Target, an RNA polymerase sigma-70 region 2 domain-containing protein from Actinomycetes: MGLLDIYDTALPQVHGYLLSRCRDRTVAQDLTAETFLAAVTAARKQPTPPITTGWLIGVARHKHRHSVPDAAVSRS

Starting antibody Fv: VH: EVQLVESGAEVVKPGASVKMSCKASGYTFTFYSLHWIKQTPGQGLEWIGAIDADDGDTSYTQKFKVKATLTSDKSSSTAYMQLSSLTSEDSAVYFCARVVFDPIFFFPYWGQGTSVTVSS VL: DIVMTQSPASLTVSLGQRATISCRASKSVYKKRYDALHWYQQRPGQPPKLLIYLADFLRSGVPARFNGSGSGTDFTLNIHPVEEEDAATYYCQHDREKPATFGSGTKLEIK

Predicted structure:
Amino acid sequence: MGLLDIYDTALPQVHGYLLSRCRDRTVAQDLTAETFLAAVTAARKQPTPPITTGWLIGVARHKHRHSVPDAAVSRS
Amino acid sequence: EVQLVESGAEVVKPGASVKMSCKASGYTFTFYSLHWIKQTPGQGLEWIGAIDADDGDTSYTQKFKVKATLTSDKSSSTAYMQLSSLTSEDSAVYFCARVVFDPIFFFPYWGQGTSVTVSS
Amino acid sequence: DIVMTQSPASLTVSLGQRATISCRASKSVYKKRYDALHWYQQRPGQPPKLLIYLADFLRSGVPARFNGSGSGTDFTLNIHPVEEEDAATYYCQHDREKPATFGSGTKLEIK
Repeated sequence: MGLLDIYDTALPQVHGYLLSRCRDRTVAQDLTAETFLAAVTAARKQPTPPITTGWLIGVARHKHRHSVPDAAVSRS
Repeated sequence: EVQLVESGAEVVKPGASVKMSCKASGYTFTFYSLHWIKQTPGQGLEWIGAIDADDGDTSYTQKFKVKATLTSDKSSSTAYMQLSSLTSEDSAVYFCARVVFDPIFFFPYWGQGTSVTVSS
Repeated sequence: DIVMTQSPASLTVSLGQRATISCRASKSVYKKRYDALHWYQQRPGQPPKLLIYLADFLRSGVPARFNGSGSGTDFTLNIHPVEEEDAATYYCQHDREKPATFGSGTKLEIK
């Protein structure tokens, strides 16, 4: 099963998770794309990690957590 | 199974308008944008634009901003494209297509195409 | 707009041989961590069918004799060995920026 098929199968869960966590749908869409790009990067590694639905949800969760602006950064 | 079923062929007069449909099934309609692509022998494949199935937000290639109007209906899982002020240059096959996700758009799923013939 | 130039416009290849199709972009289609370049096959009377995405990822169900390569502005689709069913028109497409544009197509005939 290719990377696209794995992601397309997982996409309702990844996108649904991000929609439930983000107030802005554009932000949720961007994070969904970043999750796919992380999977592309991972698929090129040797050895290739097992890219599963659970792996993708974990990536999406981490991407969401890091999407909140740091208060220290906003002073700059 | 993801399916996009487009409306049937249209033969119309110059100056008229036509509205075609793309009925989606096999997935959550509001999670994906639908895109429209024109195919002619002379200009090949041309991206027309896209509609976000959830909020109705649209984007268009500049060439089509006045020519095409994209709408959708969540309750019927159907996207629509209206072409206005038709000329012979609008005679083409029009495809709807679904992306995997935005903002990256390549098209794993296509409708069968709607043929439009503009004839006096 | 990014112009996608395909060559050749048509080619005839003997069964079992190699077909090589080129796609050149007027501007690099590299975006962050990937090349935004995709390949489609279209048989007469059918919609385009996605073969390869992100330059070299083969879609599931597409035979391994299809291979995509290249980066930046220059990309290649190789078909080896060519089968009867491969007679079609092939298109490249980018989504580096809006609007997405397609190459003019390459018609492959099998002799």

The site lay on the target's helices, where a hydrophobic surface including Leu4, Leu11, Ala33, Phe36, Leu37 and Val40 was accompanied by the charged residues Asp8, Arg25, Glu34 and Arg44. CDR-H3 covered much of this surface, CDR-H1 rested near Pro12, and three CDR-H2 aspartates paired with Arg25. CDR-L1 met Glu34 and Leu37, while CDR-L2 reached Val40 and Arg44.

Antibody residues are marked HC (heavy chain) or LC (light chain) and numbered sequentially along each chain; unmarked residues belong to the target. All structures and outcomes were computed rather than measured, so real binding may differ.

## Trial 1: LC D95S

LC D95S, in CDR-L3, left predicted binding about the same. Neither aspartate nor serine made a steady target contact, which probably explains why the charge was dispensable. The starting design remained the current lead.

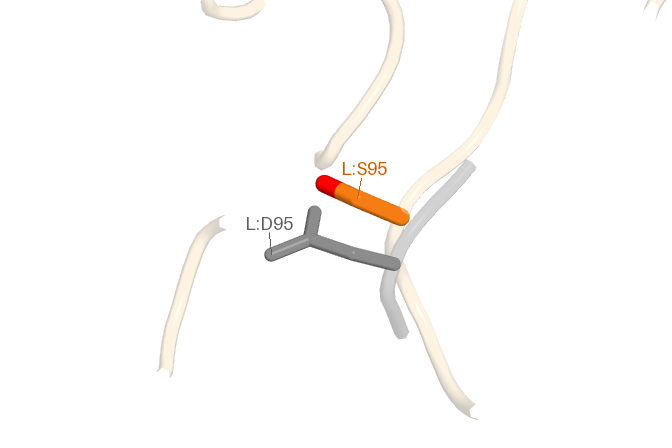
LC D95S is shown with no target residue near enough to draw; close-ups have the old side chain in gray, the new one in orange and any target residues in blue. Throughout, dashed lines are the polar contacts of just the one model drawn; the discussion ignores those that don't recur across predictions.

## Trial 2: HC D102L

The predicted effect of HC D102L, in CDR-H3, was neutral. The aspartate had only grazed Gln29 and Ala33, and leucine merely brushed Ala33, so the added hydrophobic surface found little to pack against. The change was not kept.

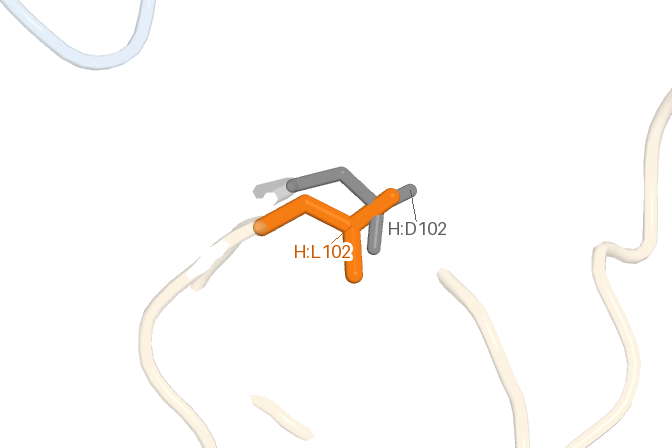
HC D102L is shown with no target residue close enough to include.

## Trial 3: HC F101D, LC Y34V and LC F57E

Together, HC F101D (CDR-H3), LC Y34V (CDR-L1) and LC F57E (CDR-L2) were predicted to impair binding severely. HC Phe101 had packed against Tyr7, Leu11, Ala33 and Phe36, LC Tyr34 against Leu37, and LC Phe57 against Leu3, Val40, Ala43 and Arg44. The variant could not be placed reliably, leaving its contacts unknown. Losing three aromatic rings while adding two charges plausibly disrupted hydrophobic packing. The set was discarded.

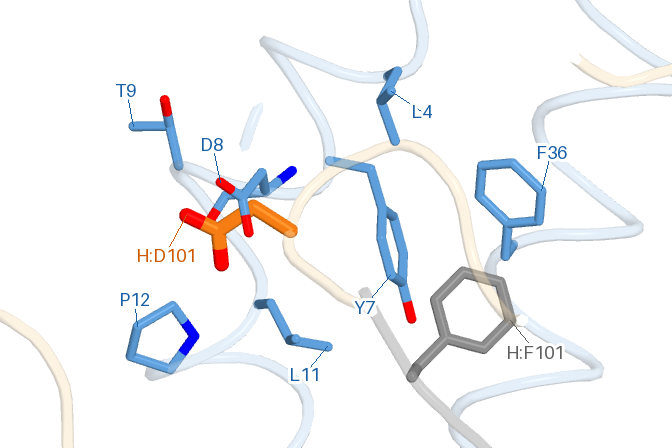
HC F101D is shown with the variant laid onto the earlier design's pose, among target residues including Tyr7, Asp8, Leu11 and Phe36.

## Trial 4: LC R33Q

The modelled interaction was essentially unchanged by LC R33Q in CDR-L1. Arginine had formed a salt bridge with Glu34 and touched Leu37, but also sat near the like charge of Lys63. Glutamine instead hydrogen-bonded to Thr41. The gains and losses may have cancelled, and the current lead stood.

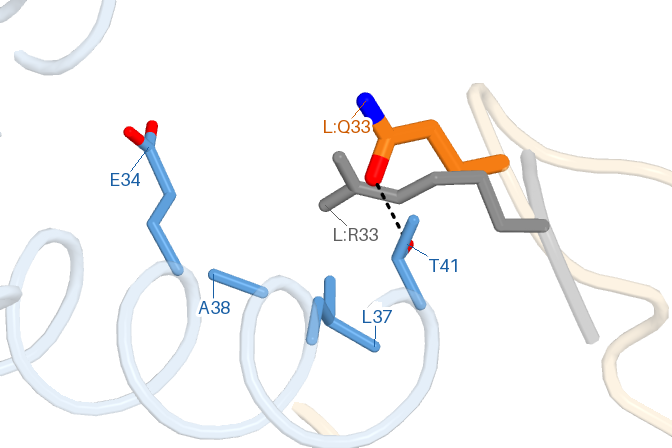
LC R33Q is shown beside Glu34, Leu37, Ala38 and Thr41.

## Trial 5: HC V100A

HC V100A, in CDR-H3, was predicted to improve binding. Valine had packed against Leu4, whereas alanine scarcely reached it, and HC Asp52 lost its hydrogen bond to Gln29. These contacts did not explain the gain. The variant became the current lead.

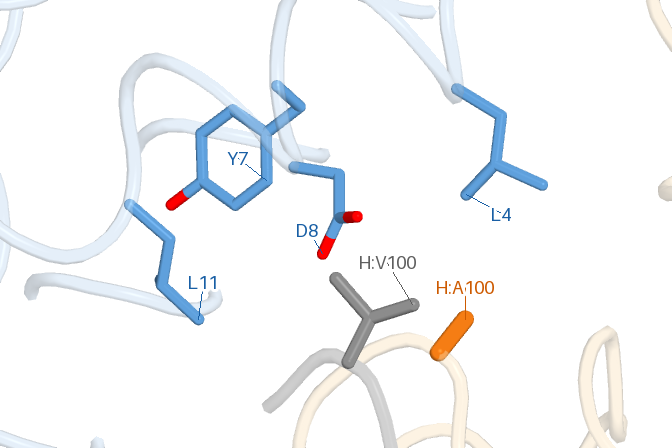
HC V100A is shown with Leu4, Tyr7, Asp8 and Leu11.

## Trial 6: HC F101D

With HC F101D alone, the modelled interaction became much weaker. The phenylalanine had rested against Tyr7 and Phe36, and no dependable binding arrangement emerged for the aspartate variant. This loop apparently could not accommodate the swap of a ring for a charge, perhaps because HC Asp102 was adjacent. The change was rejected.

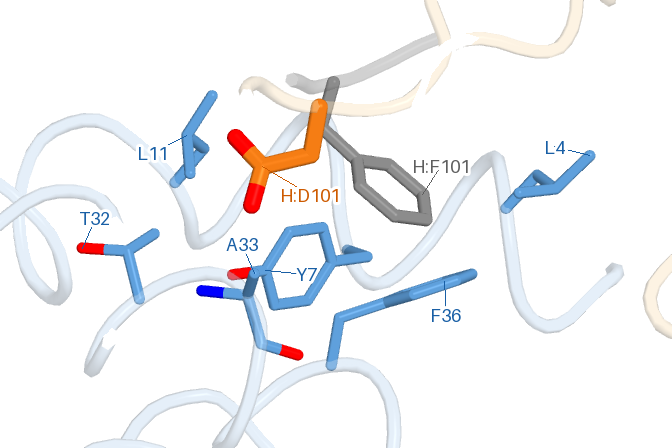
HC F101D is shown among Leu4, Tyr7, Leu11, Thr32, Ala33 and Phe36.

## Trial 7: HC D102N, HC P103K and LC Y34V

Combining HC D102N and HC P103K in CDR-H3 with LC Y34V in CDR-L1 had a positive predicted effect. HC Pro103 had touched only Ala33; lysine kept that contact, reached Gln29 and formed a salt bridge with Asp30. HC Asn102 made only glancing contacts, and LC Val34 preserved the packing against Leu37. Elsewhere, HC Asp52 regained its bond to Gln29, HC Ile104 met Ala33, and LC Lys32 met Leu37.

A more positive loop probably suited the acidic surface around Asp30, although this trial could not separate the contributions. All three changes were carried forward.

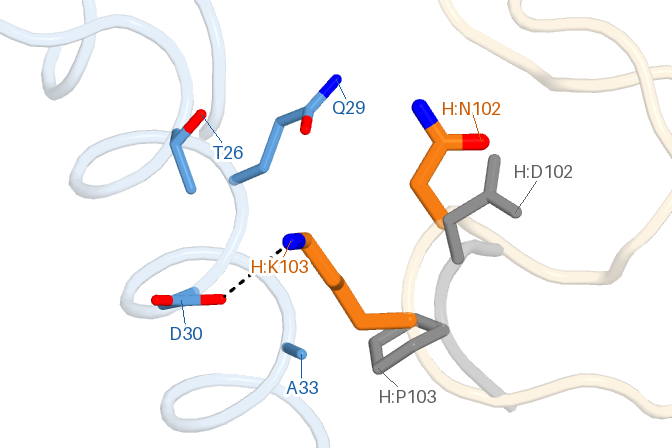
HC P103K and HC D102N are shown with Thr26, Gln29, Asp30 and Ala33.

## Trial 8: HC D54G

HC D54G, in CDR-H2, made no appreciable difference to predicted binding. Glycine gave up the aspartate's packing and salt bridge with Arg25, while the backbone of HC Thr30 gained a hydrogen bond to that arginine. With HC Asp52 and HC Asp55 still present, a third acid may have been redundant. The change was not adopted.

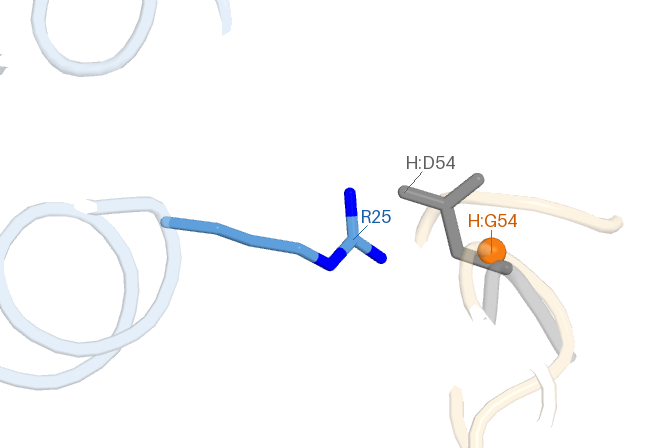
HC D54G is shown next to Arg25.

## Trial 9: HC D54N, HC R98K and LC F57Y

The predicted effect of HC D54N (CDR-H2), HC R98K (CDR-H3) and LC F57Y (CDR-L2) was strongly negative. HC Asn54 still touched Arg25, but salt bridges to it were lost both there and at HC Asp55. HC Arg98 had paired with Asp8, which the shorter lysine hardly reached. LC Tyr57 added hydrogen bonds to Arg44 and the Val40 backbone but lost contact with Ala43. The missing salt bridges were a plausible cause, though no change was isolated. None was retained.

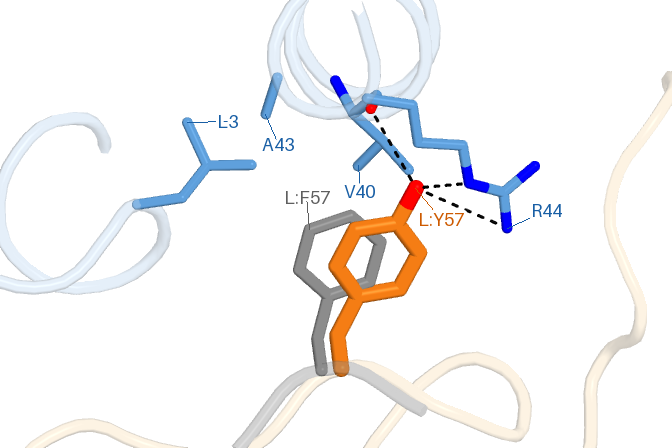
LC F57Y is shown with Leu3, Val40, Ala43 and Arg44.

## Trial 10: HC F31Y, HC Y32F and LC F57N

HC F31Y and HC Y32F in CDR-H1, combined with LC F57N, weakened the modelled interaction. HC Tyr31 stayed against Pro12 and His15 but exchanged Leu11 for Leu19. HC Phe32 kept Leu11 but lacked the hydroxyl that had bonded to Asp8. LC Asn57 retained little of the ring's packing, and LC Leu54 lost contacts with Phe36 and Arg44. Losses on either chain could have been responsible, and the set was dropped.

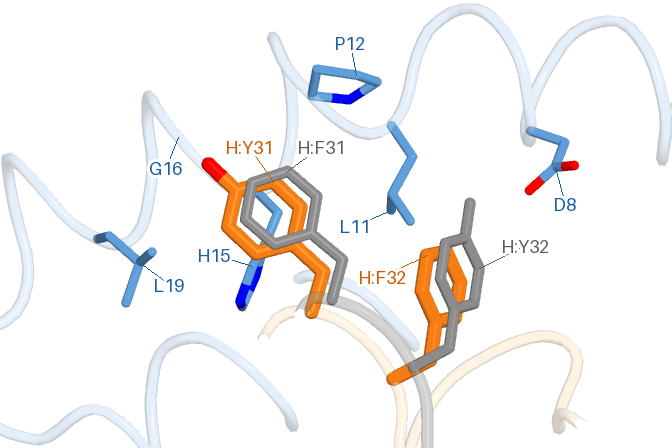
HC F31Y and HC Y32F are shown with Asp8, Leu11, Pro12, His15, Gly16 and Leu19.

## Trial 11: LC V34M

LC V34M, in CDR-L1, was predicted to impair binding. Methionine kept valine's contact with Leu37 and added Val40, so the contacts offered no explanation. A longer, more flexible side chain may have been costlier to hold in place. The current lead kept valine.

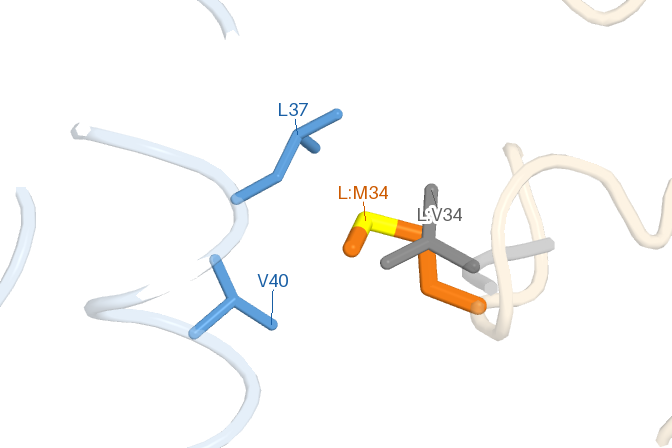
LC V34M is shown against Leu37 and Val40.

## Trial 12: LC F57E

The modelled interaction grew weaker with LC F57E in CDR-L2. Glutamate still touched Val40 and formed a salt bridge with Arg44, but the ring's packing against Ala43 and Arg44 disappeared. LC Leu54 also lost its contact with Phe36 and its backbone bond to Arg44. The new charge pair apparently did not repay these losses, and phenylalanine stayed.

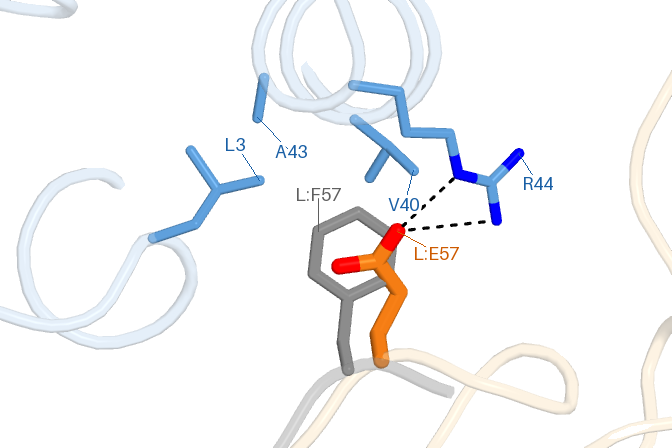
LC F57E is shown with Leu3, Val40, Ala43 and Arg44.

## Trial 13: HC N102D

HC N102D, restoring the original CDR-H3 residue, had a negative predicted effect. Aspartate hydrogen-bonded to Gln29, which asparagine had only skimmed, but HC Ile104 lost contact with Ala33. Because the two side chains are similar in size, the result suggested that negative charge was unfavorable here, possibly through repulsion from Asp30. Asparagine was kept.

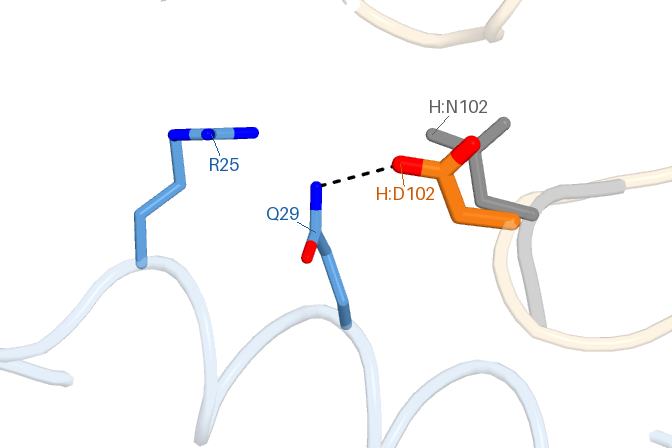
HC N102D is shown near Arg25 and Gln29.

## Trial 14: HC I104W

Predicted binding held steady with HC I104W in CDR-H3. Isoleucine had contacted Ala33 and Leu37, whereas tryptophan contacted only Leu37, and LC Leu54 lost Phe36. The extra bulk seemed tolerated without benefit and was not carried forward.

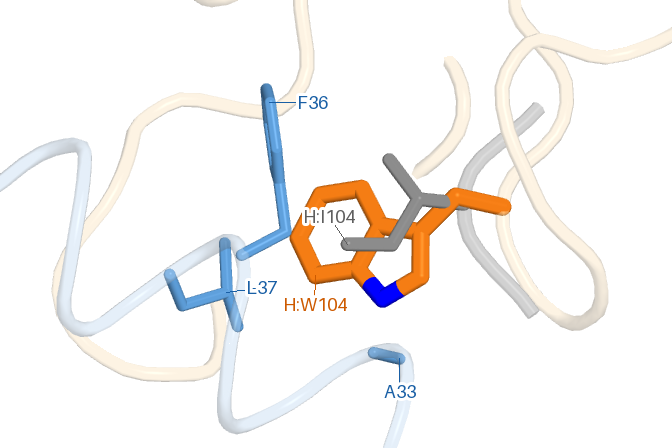
HC I104W is shown with Ala33, Phe36 and Leu37.

## Trial 15: HC D54E

HC D54E had a neutral predicted effect. The longer acid still lay against Arg25 but no longer formed a salt bridge, again suggesting that this CDR-H2 charge pair was dispensable. The current lead was unchanged.

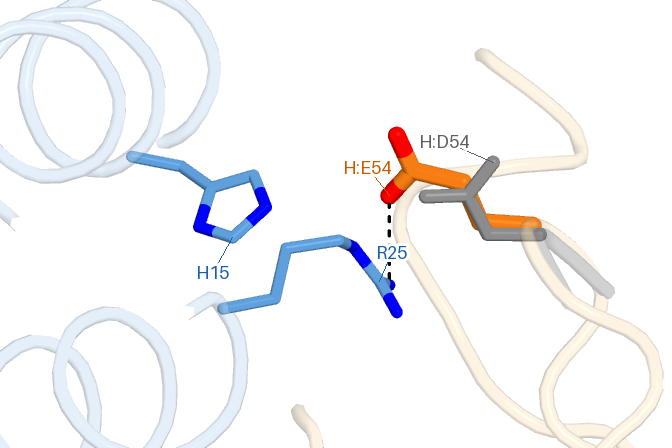
HC D54E is shown with His15 and Arg25.

## Trial 16: HC F101D

Applied to the current lead, HC F101D was predicted to improve binding greatly. Phenylalanine had packed against Tyr7 and Phe36. Aspartate instead hydrogen-bonded to Tyr7 and touched Ala33, while HC Ile104 took up contact with Phe36.

The same change had been strongly negative in trial 6, and the backgrounds differed only by HC D102N, HC P103K and LC Y34V. Removing the adjacent acid and adding a lysine may have let the loop accept a new negative charge, although this was not tested separately. The variant became the current lead.

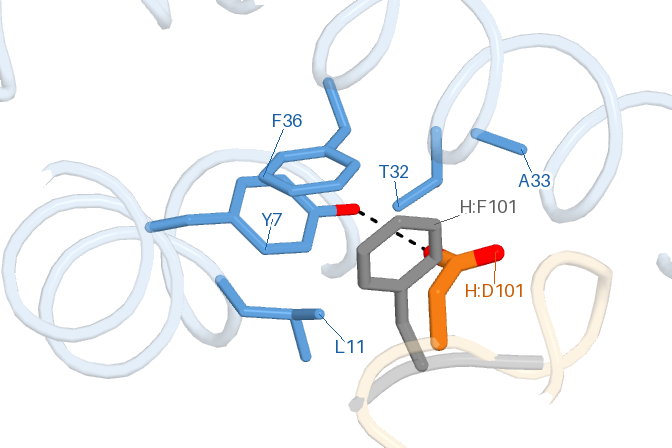
HC F101D is shown among Tyr7, Leu11, Thr32, Ala33 and Phe36.

## Trial 17: HC D54Y

HC D54Y left the modelled interaction about as strong as before. Tyrosine rested against Arg25 without the aspartate's salt bridge, and HC Asp55 lost its packing there. The remaining CDR-H2 acids probably sufficed to hold the arginine. The change was not kept.

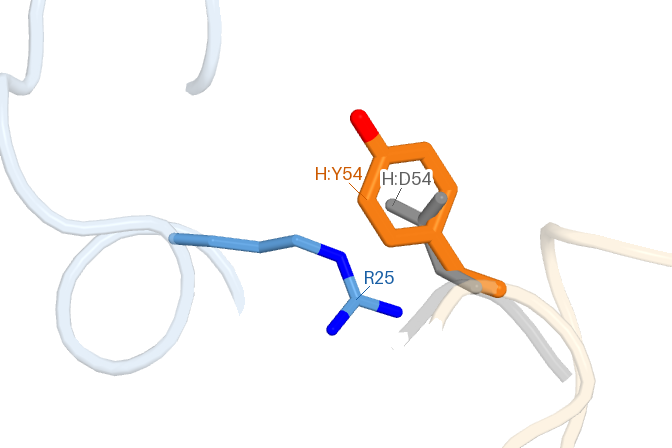
HC D54Y is shown beside Arg25.

## Final design and target preferences

The best design came from trial 16 and carried HC V100A, HC F101D, HC D102N, HC P103K and LC Y34V. Its predicted binding was far better than that of the starting design, and its interface was modelled with confidence.

Final sequence: VH: EVQLVESGAEVVKPGASVKMSCKASGYTFTFYSLHWIKQTPGQGLEWIGAIDADDGDTSYTQKFKVKATLTSDKSSSTAYMQLSSLTSEDSAVYFCARVADNKIFFFPYWGQGTSVTVSS VL: DIVMTQSPASLTVSLGQRATISCRASKSVYKKRVDALHWYQQRPGQPPKLLIYLADFLRSGVPARFNGSGSGTDFTLNIHPVEEEDAATYYCQHDREKPATFGSGTKLEIK

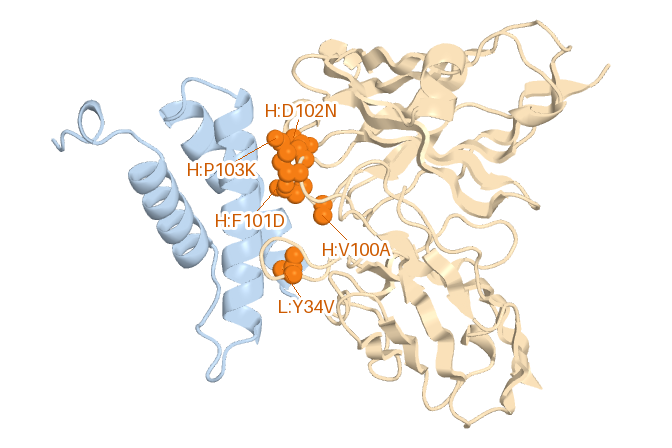
The whole final complex is shown with the target in pale blue, the antibody in pale orange and the side chains that differ from the start as orange spheres.

The predictions favored hydrophobic cover from HC Phe31 near Pro12, from HC Ile104, HC Phe106, LC Val34 and LC Leu54 across Phe36, Leu37 and Val40, and from LC Phe57 at Ala43 and Arg44. Around this lay complementary charges: CDR-H2 acids at Arg25, HC Arg98 at Asp8, HC Lys103 at Asp30, LC Lys32 at Glu34 and LC Asp56 at Arg44. Many of these positions were not tested individually. Within CDR-H3, the predictions preferred a small HC Ala100, a neutral HC Asn102 and a hydrogen-bonding HC Asp101 facing Tyr7, the last only once the trial 7 changes were present.

The predictions disfavored aspartates at both HC 101 and HC 102, methionine in place of LC Val34, and glutamate at LC 57. Every variant replacing LC Phe57 fared worse, as did the combinations that lost the bond to Asp8 from HC Arg98 or HC Tyr32. Single changes at HC 54, HC 104, LC 33 and LC 95 were tolerated without gain. Overall, the predictions favored preserving hydrophobic packing and choosing each charge with its loop neighbors in mind, since an added contact alone did not ensure a stronger modelled interaction.